Reading the interface between a minibinder and a bacterial Rieske domain

The binder covers a patch of a bacterial Rieske domain-containing protein made of strands and neighbouring loops, where charged side chains lie among prolines and small polar residues. The binder itself is a helical, 86-residue miniprotein. All structures and binding effects here are computed, not measured.

Target sequence: MTQYFQVAKTSDIPSGERKRIELNGERISIFNIDGEFFAIYDQCPHKKTAPLIRGTLNEVGVKCPNHGYRFDLKTGECDRGERFNTRVYPIKIVEGNILIGPASKCENQ

Starting binder: SSDERLEAEDVIQGLANDKFMEEALRSLRRIAKSPALRELLIEAHDKFWPEYDDENRRDLARGLRRARRRVGGEAAELLDELRRRQ

Modelled complex:
């Protein structure tokens, strides 16, 4: 069975807002976009000292604050090439709780 | 706490990233006043250093040197400790 962990409440992250959490030693950025929640690894794979929690949202994507690399929040795909793809985490909402499952596999990276 | 660990990690990342250096220095000065928070910063450094590639290690080492010129007291001692662990 795929294991999910409760990490926050939906009320902690209103629409348009974001929250960073730590799960099993990993830093994860959670974004609420129009009532839908997305989770992505916080570290920019291009500038590993740049946190994506500080990024700019555009549609269902986040742009790294340092060099503007964009990551699809559904897939982790980078607009600058597959070598920069990163991991995203599936989310379930259960009775107002945000649960995060195991990270996506970045097959070509 | 988890929030405190994330802040310590932010400081290490920020010391290695010019865009966030000023914020990192403000946090560092606050962190240096607390033995528990100093431990978290050391833990954050030791977590990231072995995983960093050559570029990020160079950035952090340079950042620690630059920060060292801008702080004194316990903050300076903490930076010196981090540099010794590299």
């Amino acid at each position: 069975m795929t294991q999910y962990f409760q990490v926050a409440k939906t009320s902690d992250i209103p629409s348009g807002e974001r929250k960073r959490i730590e799960l099993n030693g990993e830093r994860i950025s959670i974004f609420n976009i129009d009532g839908e929640f997305f989770a992505i690894y916080d570290q920019c794979p291009h500038k590993k000292t740049a946190p994506l929690i500080r990024g700019t949202l555009n549609e269902v994507g986040v742009k790294c604050p340092n060099h503007g690399y964009r990551f699809d929040l559904k897939t982790g795909e980078c607009d600058r090439g597959e070598r920069f793809n990163t991991r995203v985490y599936p989310i379930k909402i259960v009775e107002g709780n945000i649960l995060i499952g195991p990270a996506s596999k970045c097959e070509n990276q | 706490s988890s929030d405190e660990r994330l802040e310590a990690e932010d400081v290490i990342q920020g010391l290695a990233n010019d865009k966030f250096m000023e914020e990192a220095l403000r946090s560092l000065r606050r962190i240096a006043k607390s033995p528990a928070l100093r431990e978290l910063l050391i833990e954050a450094h030791d977590k990231f250093w072995p995983e960093y590639d050559d570029e990020n290690r160079r950035d952090l080492a340079r950042g620690l040197r630059r920060a060292r010129r801008r702080v004194g007291g316990e903050a300076a001692e903490l930076l010196d400790e981090l540099r010794r662990r590299q």

The strands contribute target R20, I21, E22 and R27, while the loops include K47 to P51, R54, P65 and N66. Mutations are always in the binder, and each variant is built on and compared with the best design so far, the incumbent.

Bearing L6->A, the binder is predicted to bind less strongly. L6, in helix 1, rests against target R20, I21, E22 and R27 and hydrogen-bonds to R27 through its backbone. Alanine only grazes R27, and binder R5 loses its salt bridge to E22. A methyl group is probably too small to cover this surface.

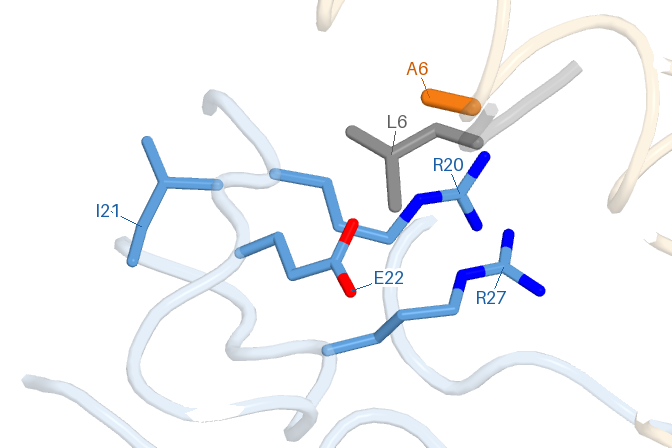
L6->A beside target R20, I21, E22 and R27, with the old side chain gray, the new one orange and target residues blue. Only one of the repeated predictions is pictured each time, with dashes for its possible hydrogen bonds; the text goes by what most predictions agree on, which may be fewer bonds.

Relative to the incumbent, N17->H makes a far poorer predicted binder. N17, in the loop after helix 1, hydrogen-bonds to target N66 and the backbone of T49. The histidine variant cannot be placed reliably, so a poor fit of the ring is only a guess.

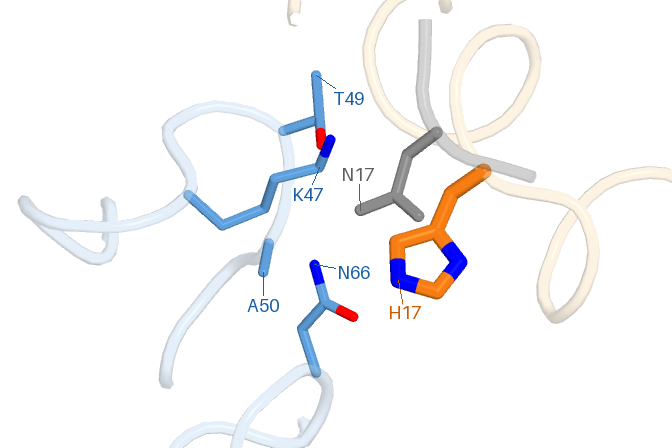
N17->H near target T49 and N66.

L6->W is a large predicted regression. Tryptophan replaces leucine's compact contact with the target strands, and no trustworthy arrangement emerges. Together with the alanine result, this suggests the site needs a particular size and shape.

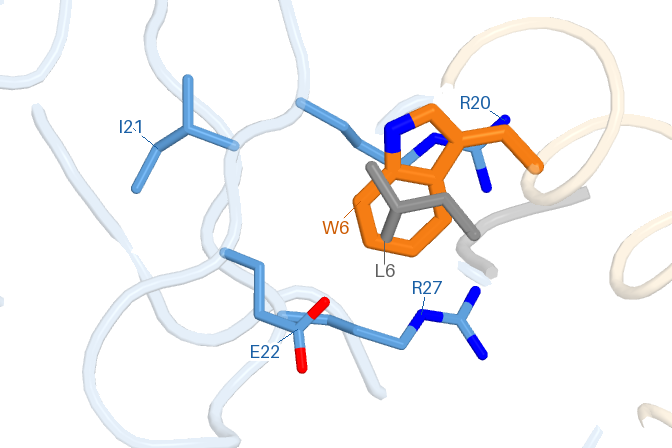
L6->W near target R20, I21, E22 and R27.

For the Q13->Y variant, the modelled interface binds worse. Q13, in helix 1, touches target T49 and hydrogen-bonds to R27 and the K48 backbone. Tyrosine gives up the K48 bond, but bonds to R27 and Q43 and lies against R27, T49 and P51. The rigid ring may fit awkwardly despite these contacts.

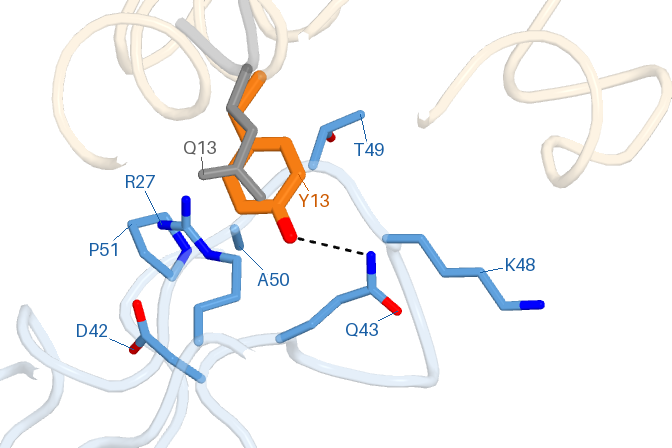
Q13->Y among target R27, Q43, K48, T49 and P51.

With E23->D and K47->N together, the binder is expected to bind less strongly. In the incumbent, E23 in helix 2 forms a salt bridge with target R54, and binder K47 in helix 3 bonds to the target G25 backbone. Both replacements have less reach, but the variant's placement is uncertain and neither can be singled out.

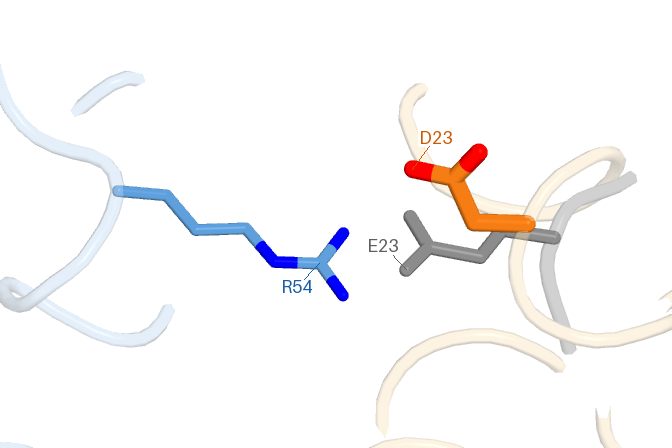
E23->D near target R54.

Against the incumbent, N56->D with R58->A gives a better predicted binder, and both carry forward. In helix 4, N56 hardly reaches target K48 and T49, whereas aspartate forms a salt bridge with target K47 and bonds to the K48 backbone. Binder Y52 also settles against K48. Position 58 has no lasting target contact either way. The new charge pair is a plausible cause, though this variant cannot separate the mutations.

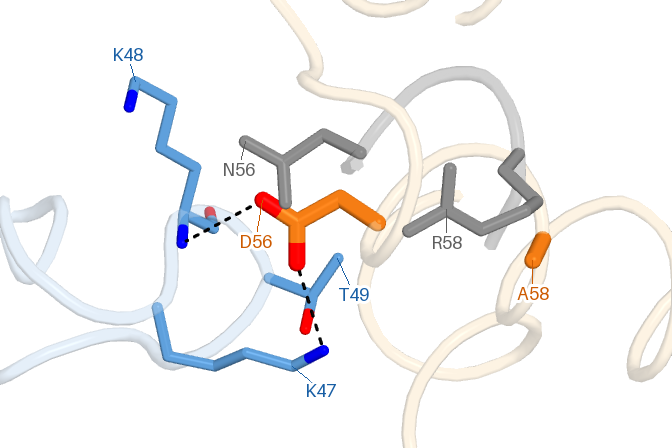
N56->D and R58->A with target K47, K48 and T49.

N17->E is a large step backward in predicted binding. Glutamate still hydrogen-bonds to target T49 and N66, but no longer to the T49 backbone. Binder K19 leaves P65 and F20 leaves P51, which Q13 now touches. Like histidine, glutamate is larger than asparagine and may displace the binder's loop.

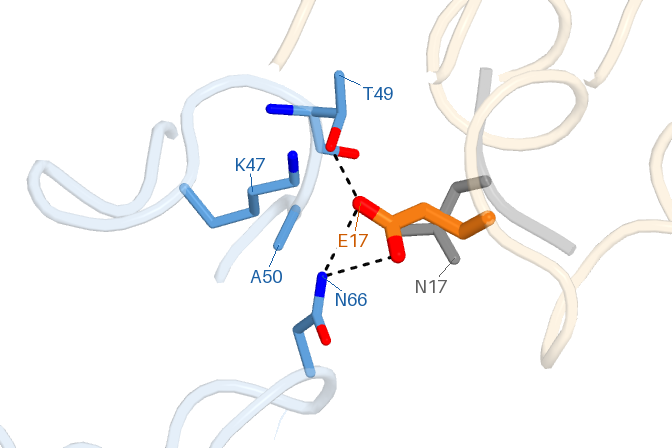
N17->E near target T49 and N66.

With K47->N alone, the interface is predicted to bind worse. The binder's lysine reaches the target G25 backbone, while asparagine finds no steady partner, presumably because it is too short.

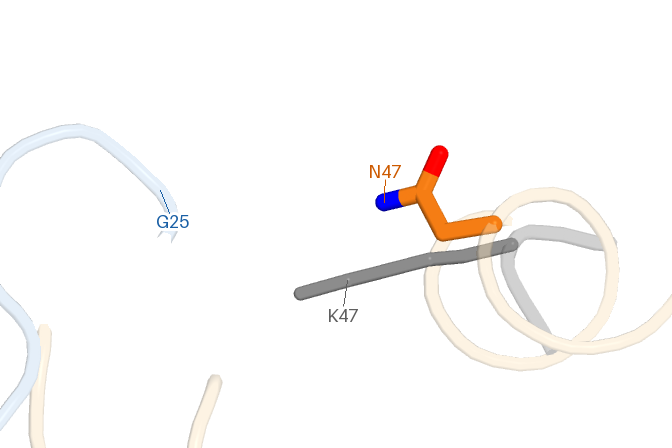
Binder K47->N near target G25.

Carrying R5->K, the binder has weaker predicted binding. Both residues lie against target E22 from helix 1 and form a salt bridge with it, so the contacts do not explain the difference.

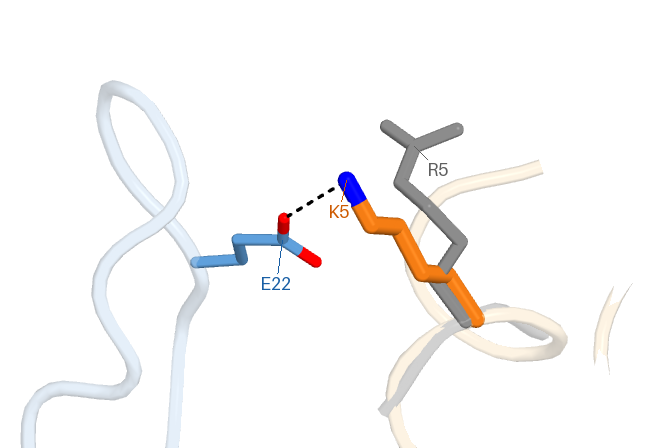
R5->K beside target E22.

Compared with the incumbent, A61->V makes a better predicted binder and is kept. Neither residue at this helix 4 position has a stable target contact. Valine might alter the binder's own packing, but the interface offers no explanation.

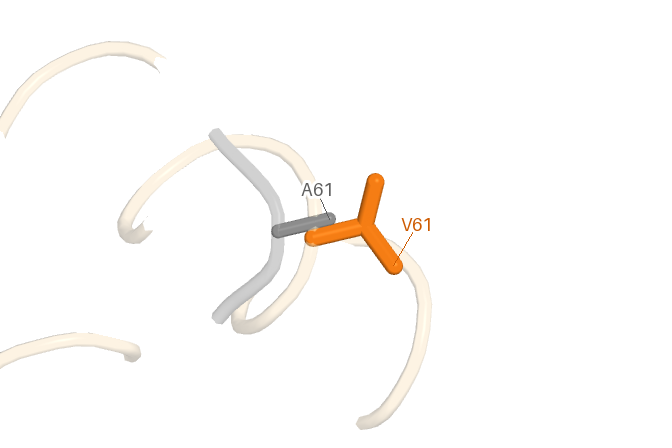
A61->V, with no target residue close enough to be drawn.

D10->F sets predicted binding far back. D10, in helix 1, forms salt bridges with target R20 and R27, while phenylalanine lies against P51 and R54 instead. Binder L6 and Q13 lose their hydrogen bonds, and binder K47 ends up near the like-charged R27. The carboxylate seems to help hold the helix in register.

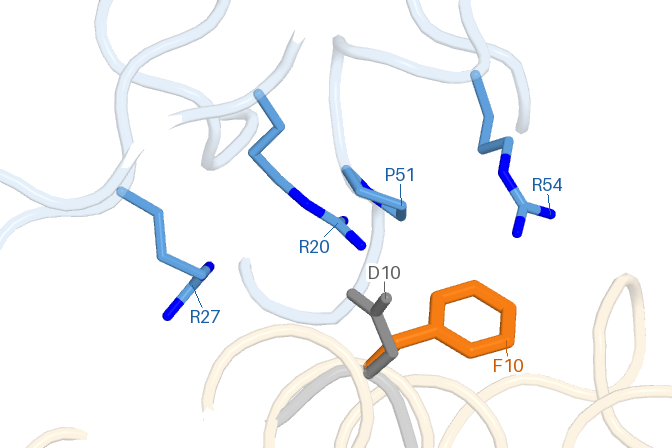
D10->F with target R20, R27, P51 and R54.

For L6->F combined with Y52->F, the computed interface binds far worse. F6 touches the same strand residues as leucine but lacks the backbone bond to target R27. F52, in a binder loop, still meets K48 and T49. Elsewhere, binder F20 loses P51 and binder K47 loses G25. Excess bulk at position 6 would agree with the tryptophan result, but the missing tyrosine hydroxyl could also matter.

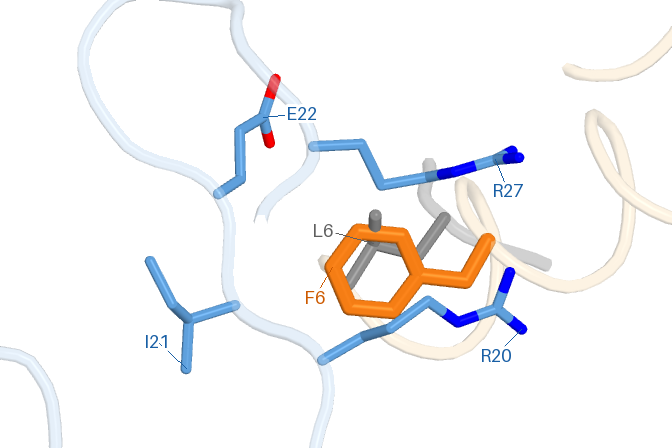
L6->F beside target R20, I21, E22 and R27.

Bearing K19->H, the binder is predicted to hold the target less strongly. This loop lysine lies along target P65 and N66. Histidine gains a hydrogen bond to N66 but leaves P65, suggesting that lysine's flexible carbon chain suits the proline better.

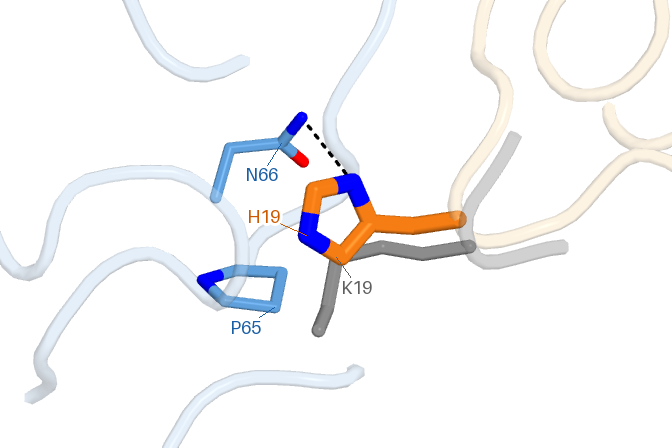
K19->H near target P65 and N66.

Relative to the incumbent, Q13->M makes a better predicted binder and carries forward. Glutamine's hydrogen bonds to target R27 and the K48 backbone disappear, while methionine nestles against T49 and P51, and binder S2 gains a bond to E22. Tyrosine also reaches P51, so the advantage may lie in a slim, flexible, nonpolar chain that adapts to the surface.

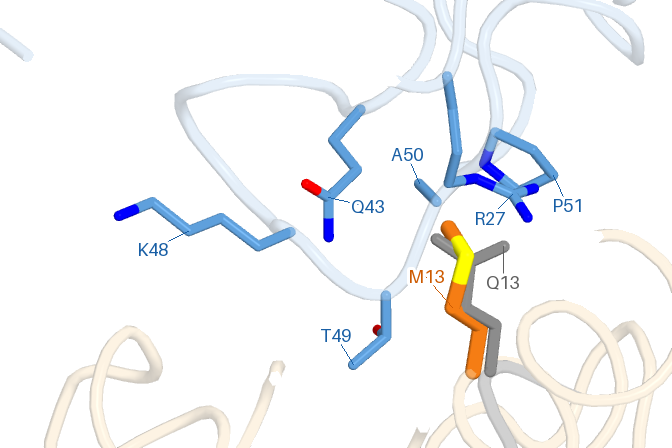
Q13->M among target R27, K48, T49 and P51.

K19->Y with F20->M is a large predicted regression. Position 19 moves from target P65 to N66. Its loop neighbour F20 covers P51, R54 and P65, whereas methionine retains only P51 and R54. Leaving P65 uncovered may be the cost, though the blame cannot be divided between the mutations.

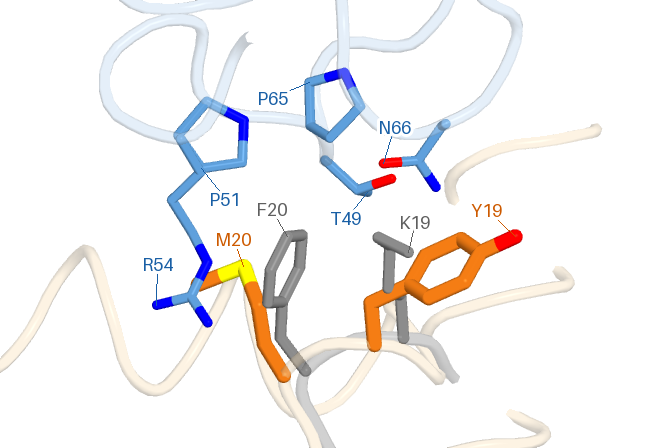
K19->Y and F20->M near target P51, R54, P65 and N66.

For the E9->D variant, the interface is expected to bind far worse. Aspartate keeps this helix 1 position's packing and salt bridge with target R27. However, binder S2 and L6 lose E22, and binder K47 loses G25. Perhaps the shorter acid preserves its bridge only by shifting the binder.

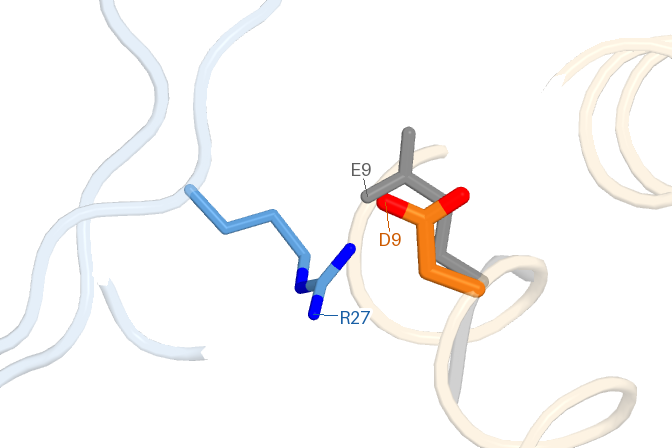
E9->D beside target R27.

With D56->Y, the binder is predicted to bind much less strongly. Aspartate's salt bridge to target K47, bond to the K48 backbone and contact with T49 give way to a ring against H46 and K47, bonded to the H46 backbone. Helix 1 also shifts: A16 leaves T49, and L6 loses its bond to R27. A small acid appears to suit this lysine-bearing loop better.

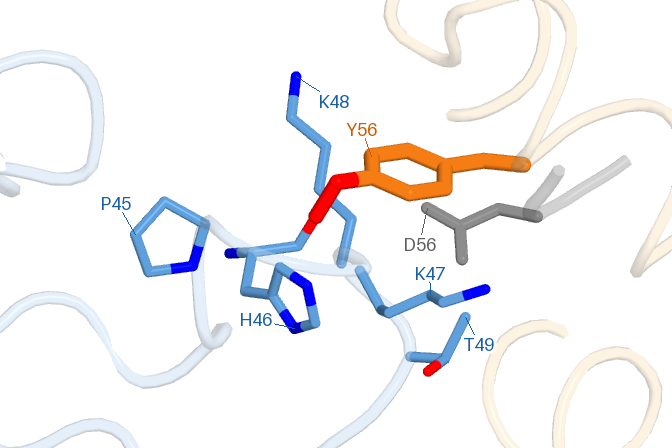
D56->Y near target H46, K47, K48 and T49.

Against the incumbent, F20->G makes a far poorer predicted binder. Glycine keeps none of the ring's contacts with target P51, R54 and P65. Losing that nonpolar cover is the likely cause, and glycine may also loosen the binder's loop.

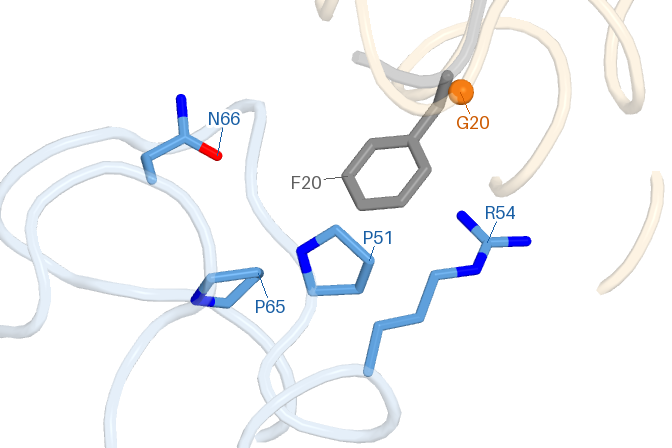
F20->G near target P51, R54 and P65.

The best design overall carries Q13->M, N56->D, R58->A and A61->V. It is predicted to bind far better than the starting binder, with a confidently modelled interface.

Final binder: SSDERLEAEDVIMGLANDKFMEEALRSLRRIAKSPALRELLIEAHDKFWPEYDDEDRADLVRGLRRARRRVGGEAAELLDELRRRQ

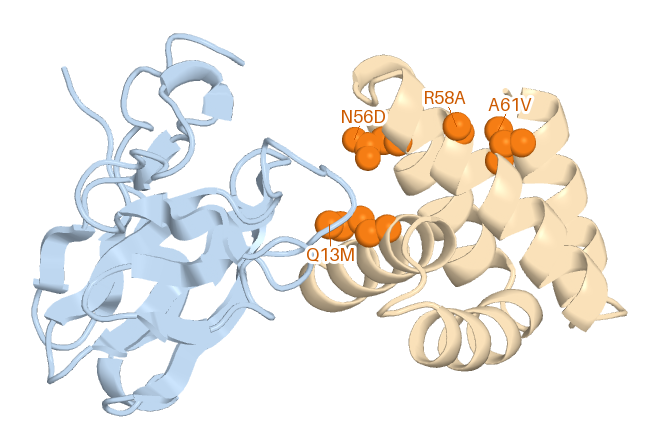
The final complex, with the target pale blue, the binder pale orange and side chains that differ from the start as orange spheres.

So what does this target want? Along its strands, the predictions favor a medium-sized aliphatic residue at binder position 6, acids at 9 and 10 facing target R27 and R20, and arginine at 5 facing E22. Length matters as well as charge, with glutamate preferred to aspartate at 9.

Over the target's loops, they favor flexible, nonpolar methionine at 13 against T49 and P51, compact asparagine at 17 between T49 and N66, and lysine at 19 and phenylalanine at 20 covering P65. Aspartate at 56 complements target K47, and the binder's own K47 has the reach for G25. Valine at 61 is favored without an evident interface role, while the separate contributions of E23, Y52 and A58 remain unresolved.

The predictions argue against new aromatic rings at 6, 10, 13, 17, 19 and 56, against stripping side chains back at 6 or 20, and against assuming that a like-charged replacement or an extra hydrogen bond is harmless.